# Mutating an antibody Fv against Q58102

The target is the protein with UniProt accession Q58102, or possibly one domain of it.

Target sequence: LMDVHVLFSGGKDSSLSAVILKKLGYNPHLITINFGVIPSYKLAEETAKILGFKHKVITLDRKIVEKAADMIIEHKYPGPAIQYVHKTVLEILADEYSILADGTRRDDRVPKLSYSEIQSLEMRKNIQYITPLMGFGYKTLRHLASEFFILEEIKSGTKLSSDYEAEIRHILKERGESPEKYFPEHKQTRVVGLKKEI

Starting Fv: VH: EVQLVESGGGLVKPGGSLRLSCAASGFTFSDYYMSWVRQTPEKRLEWVAYISTSGSTIYFPDSVQGRFTISRDNAKNSLYLQMNSLRAEDTAVYYCAREPWYEPEYFDYWGQGTTVTVSS VL: DIVMTQTPLSLSVTPGQPASISCKSSQSLLHYEGKTYLNWYLQKPGQSPQLLIYEVSNRFSGVPDRFSGSGSGTDFTLKISRVEAEDVGVYYCMQSIQWPYTFGGGTKVEIK

The site spans helices, strands and loops, mixing charged residues with hydrophobic ones. Antibody residues carry HC (heavy chain) or LC (light chain), and residues without a prefix are the target's. Numbering is sequential along each chain.

Each candidate is made from, and compared with, the template, meaning the best design so far. All structures and outcomes are computed predictions, with no assay behind them. The starting Fv has no reliably predicted position on the target.

## 1. HC P104→D + HC Y106→A

This CDR-H3 pair ranks as poorly as the start, but becomes the template. Neither design docks convincingly, so there are no contacts to interpret.

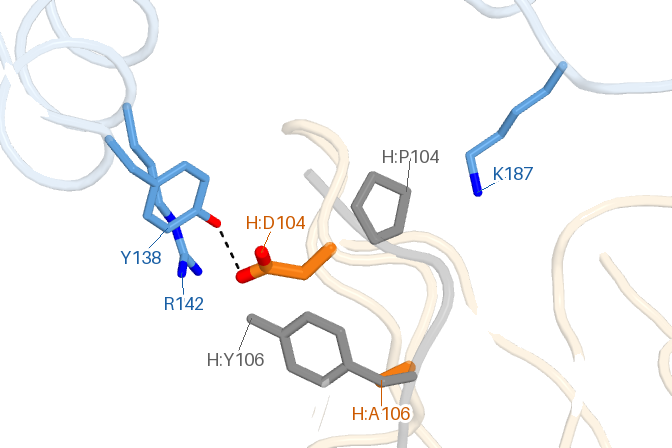
HC P104→D + HC Y106→A near Y138, R142 and K187, with old side chains gray, new ones orange and target residues blue. These views use one predicted model apiece and draw its polar contacts as dashes; only those that persist from model to model count as bonds in the text.

## 2. HC E103→D + HC A106→Y + LC W99→L

The combination is predicted to boost binding and becomes the template. A defined pose emerges, with HC D103 in CDR-H3 forming salt bridges to K12 and R105, and LC L99 in CDR-L3 resting against K187. The restored HC Y106 makes no consistent contact. An acid suits that basic pair, although the individual contributions cannot be separated.

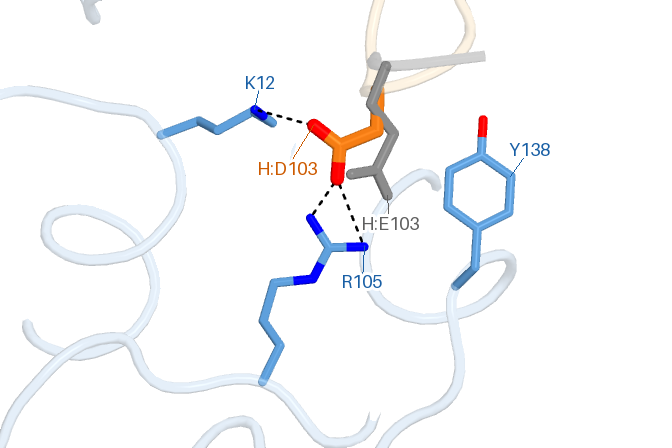
HC E103→D with target K12, R105 and Y138.

## 3. HC T53→S + HC Y102→F + HC D104→S

This candidate is inferior by the score, and its placement becomes uncertain. In the template, HC T53 in CDR-H2 hydrogen-bonds to the L151 backbone. HC Y102 nestles among K12, Y138, L141, R142 and A145 and hydrogen-bonds to D13, while HC D104 engages Y138 and pairs with R142. Removing the tyrosine hydroxyl and the negative charge together plausibly loosens CDR-H3.

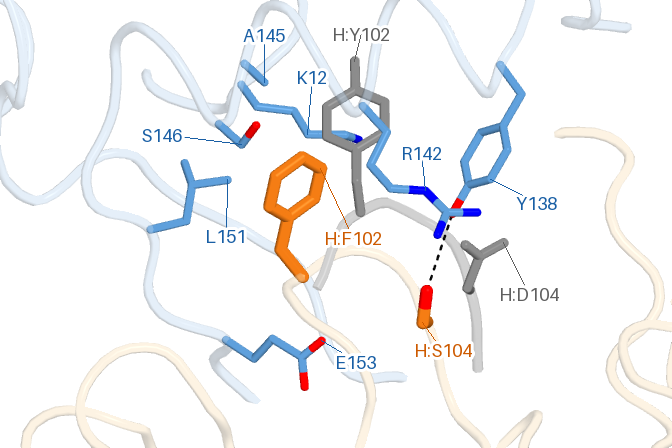
HC Y102→F + HC D104→S with target residues including K12, Y138, R142 and A145.

## 4. HC D104→E + LC E33→Q

The ranking is essentially unchanged, and the template stays. HC E104 preserves the hydrogen bond to Y138 and the salt bridge to R142. In CDR-L1, LC Q33 keeps a backbone-to-backbone hydrogen bond with R109, an interaction that needs no particular side chain.

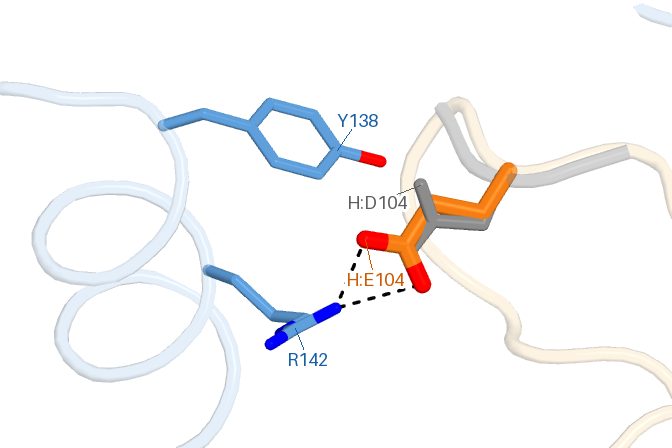
HC D104→E beside target Y138 and R142.

## 5. HC D104→S + LC E33→Q

The calculation slightly disfavors this pair, and no dependable pose remains. The only difference from candidate 4 is serine instead of glutamate at HC 104. Serine is shorter and cannot form the template's salt bridge to R142, which suggests a modest preference for an acid here.

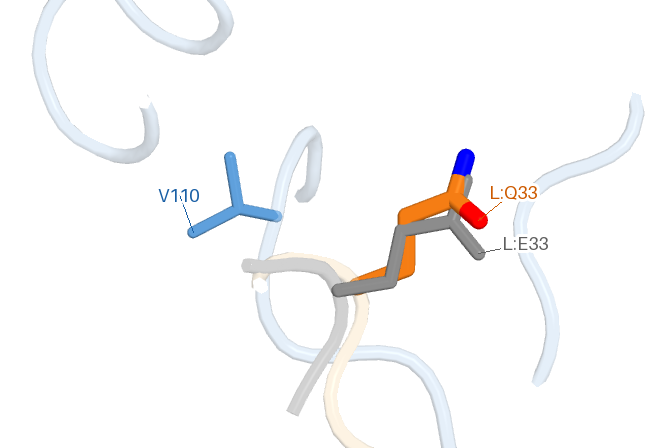
LC E33→Q beside target V110.

## 6. HC T53→W + HC S56→Y + HC Y102→V + LC Y32→V

These mutations rank worse, leaving the docking unresolved. The valines remove the ring of HC Y102 and that of LC Y32, which lies against Y77, P78, I82 and F183 and hydrogen-bonds to E165. Meanwhile, bulky aromatics replace small CDR-H2 residues that bond to L151 and E152. Lost packing, crowding or both could be responsible.

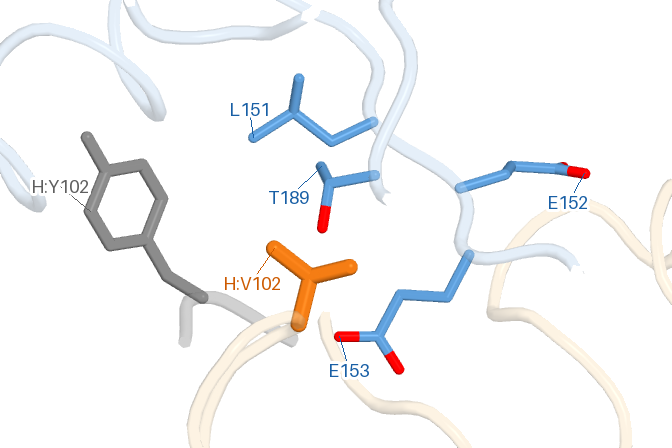
HC Y102→V, with the old binder overlaid on the new pose, and target L151, E152, E153 and T189.

## 7. HC D104→E + LC E33→R + LC K35→R + LC E55→K

Superior by the score, this candidate becomes the template. LC R33 adds a salt bridge to D108. LC R35 pairs with D107 and D108 despite nearby R105, where the lysine had no stable contact. LC 55 in CDR-L2 makes no persistent contact before or after, and HC E104 retains only packing against Y138. Matching the acidic loop with positive charge is a plausible explanation, but no mutation is isolated.

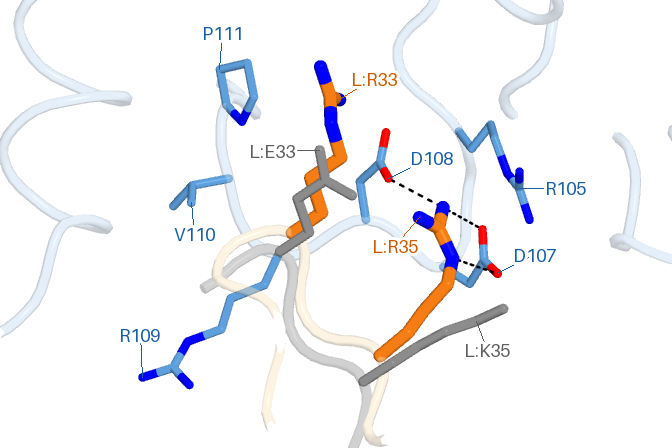
LC E33→R + LC K35→R along target R105, D107, D108 and R109.

## 8. LC L30→F + LC R33→Q

This pair ranks about level with the template and is not kept. LC F30 reaches R109 as well as Y77. LC Q33 gives up the D108 salt bridge but holds the backbone bond to R109, and HC Y50 loses its hydrogen bond to E153. The LC R33 salt bridge looks dispensable, unless the phenylalanine compensates.

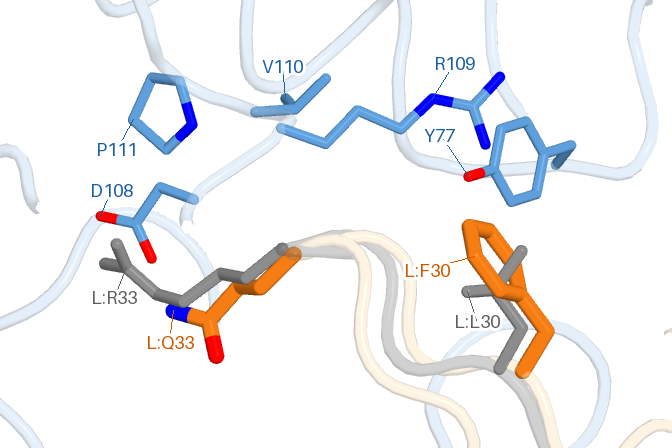
LC L30→F + LC R33→Q near target Y77, D108, R109 and V110.

## 9. HC Y59→Q + HC W101→K + LC R33→E

Binding is predicted to diminish sharply, and the Fv can no longer be placed with confidence. In the template, HC Y59 lies along K155 and bonds to its backbone, while HC W101 covers A145, S146 and L151. Lysine replaces that broad ring with a charge near basic target residues, and LC E33 puts an acid near D108. An earlier template docks with LC E33, so the aromatic losses are the likelier causes.

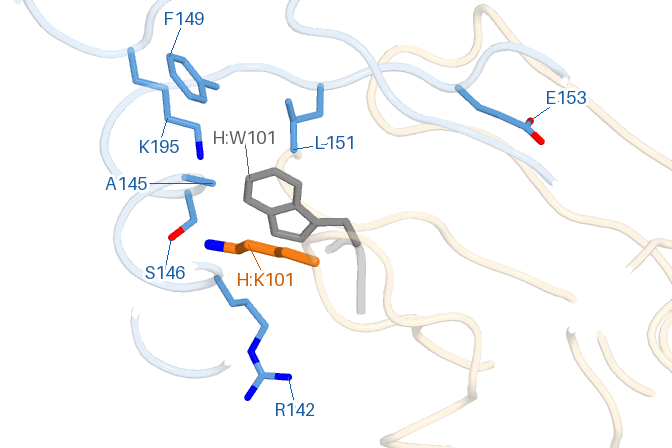
HC W101→K with target residues including R142, A145, S146 and L151.

## 10. HC Y50→W + HC S54→R + LC R33→Q

The calculation favors this set, making it the template. In CDR-H2, HC W50 trades a hydrogen bond to E153 for packing against E153 and K187. HC R54 reaches I150, where serine had no lasting contact. LC Q33 loses the D108 salt bridge, but its backbone now bonds to both R109 and V110.

Elsewhere, HC Y59 gains contact with K187, and HC W101 meets K12 and hydrogen-bonds to S146. Broader packing may explain the gain, though the credit belongs to the set.

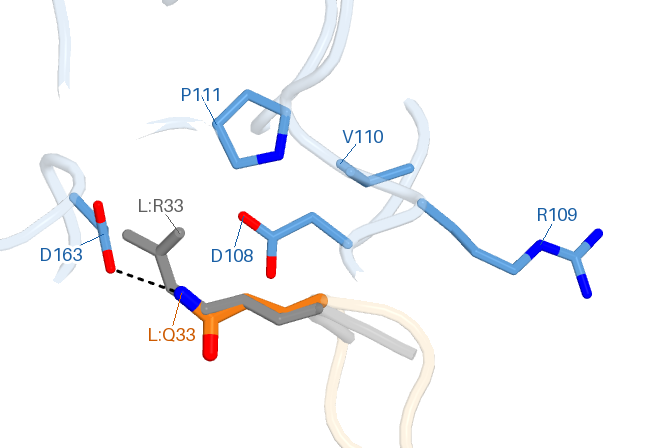
LC R33→Q near target D108, R109, V110 and D163.

## 11. HC S35→N

This CDR-H1 mutation makes no appreciable difference to the ranking and is left out. Neither residue steadily touches the target, and the loss of HC E105 packing against H186 carries no evident cost.

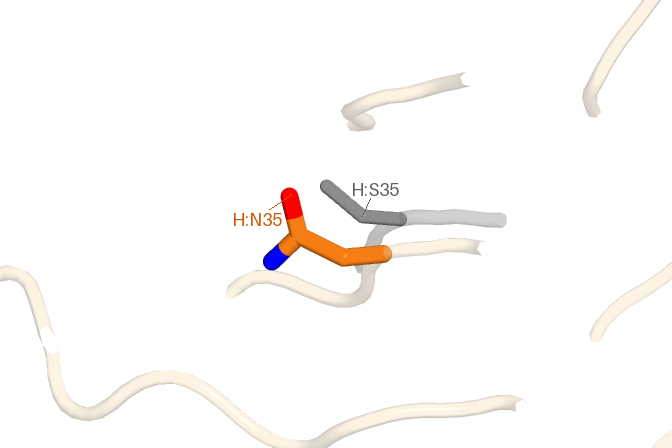
HC S35→N, with no target residue close enough to draw.

## 12. HC T57→N

Asparagine ranks worse, so threonine stays. Both hydrogen-bond from CDR-H2 to the E153 backbone, but only threonine also packs against that residue. The HC Y59 contact with K187, the HC W101 bond to S146 and the LC L30 contact with Y77 disappear too. Threonine's branched, methyl-bearing shape may help seat the wider interface.

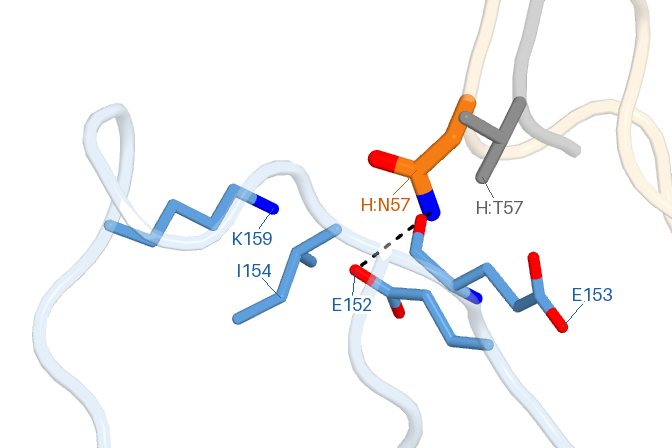
HC T57→N beside target E152, E153, I154 and K159.

## 13. HC S35→N + HC D103→E

The result is a near tie, and the template stands. HC N35 again finds no partner. HC E103 keeps the salt bridges to K12 and R105, adds packing against K12 and remains close to the like-charged D13. Charge seems to matter more than length here.

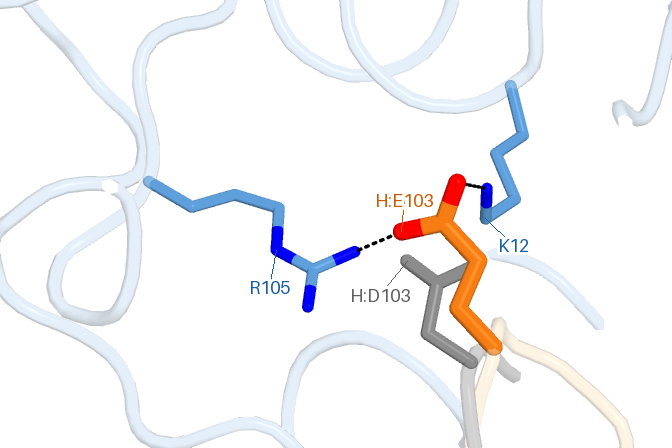
HC D103→E with target K12 and R105.

## 14. HC R54→K

Lysine is slightly inferior by the score and is not adopted. Both side chains lean on I150 and carry the same charge, so the contacts do not explain this small difference.

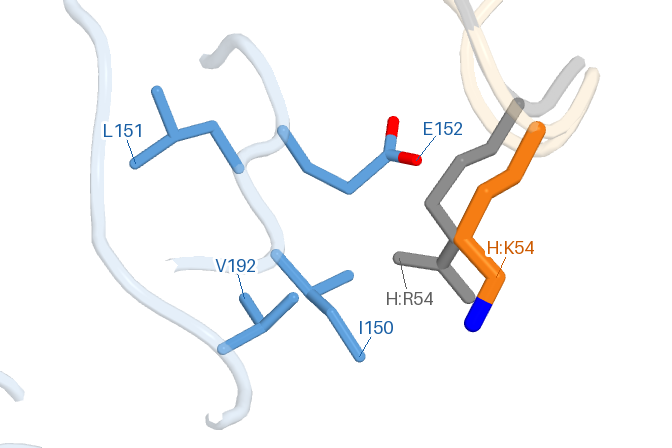
HC R54→K near target I150, L151, E152 and V192.

## What the predictions favor

Candidate 10 is the best overall, ranking far above the start with a moderately confident predicted interface. It carries HC Y50→W + HC S54→R + HC E103→D + HC P104→E + LC E33→Q + LC K35→R + LC E55→K + LC W99→L.

Final Fv: VH: EVQLVESGGGLVKPGGSLRLSCAASGFTFSDYYMSWVRQTPEKRLEWVAWISTRGSTIYFPDSVQGRFTISRDNAKNSLYLQMNSLRAEDTAVYYCAREPWYDEEYFDYWGQGTTVTVSS VL: DIVMTQTPLSLSVTPGQPASISCKSSQSLLHYQGRTYLNWYLQKPGQSPQLLIYKVSNRFSGVPDRFSGSGSGTDFTLKISRVEAEDVGVYYCMQSIQLPYTFGGGTKVEIK

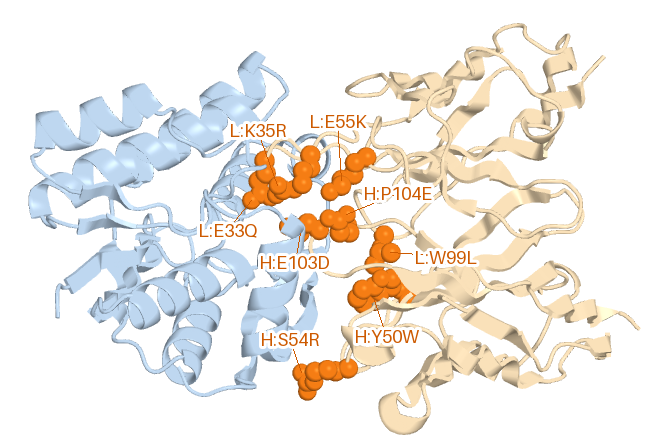
The final complex, with the target pale blue, the binder pale orange and side chains that differ from the start as orange spheres.

The predictions favor a CDR-H3 that combines aromatics and acids. HC W101 and HC Y102 cover the helical surface around R142 and A145, either acid at HC 103 pairs with K12 and R105, and an acid at HC 104 sits by Y138. HC E99 and HC E105, never varied, pair with K187.

Along the target's strands, the favored CDR-H2 offers aromatics at HC 50 and HC 59, threonine at HC 57 and, narrowly, arginine over lysine at HC 54. The light chain supplies the LC Y32 ring for P78, I82 and F183, the LC R35 charge for D107 and D108, and LC L99 against K187. LC 33 bonds through its backbone and tolerates several side chains.

The predictions argue against asparagine at HC 57 and, mildly, serine at HC 104. They also disfavor stripping the rings from HC 59, HC 101, HC 102 and LC 32, although that evidence comes only from combined mutations.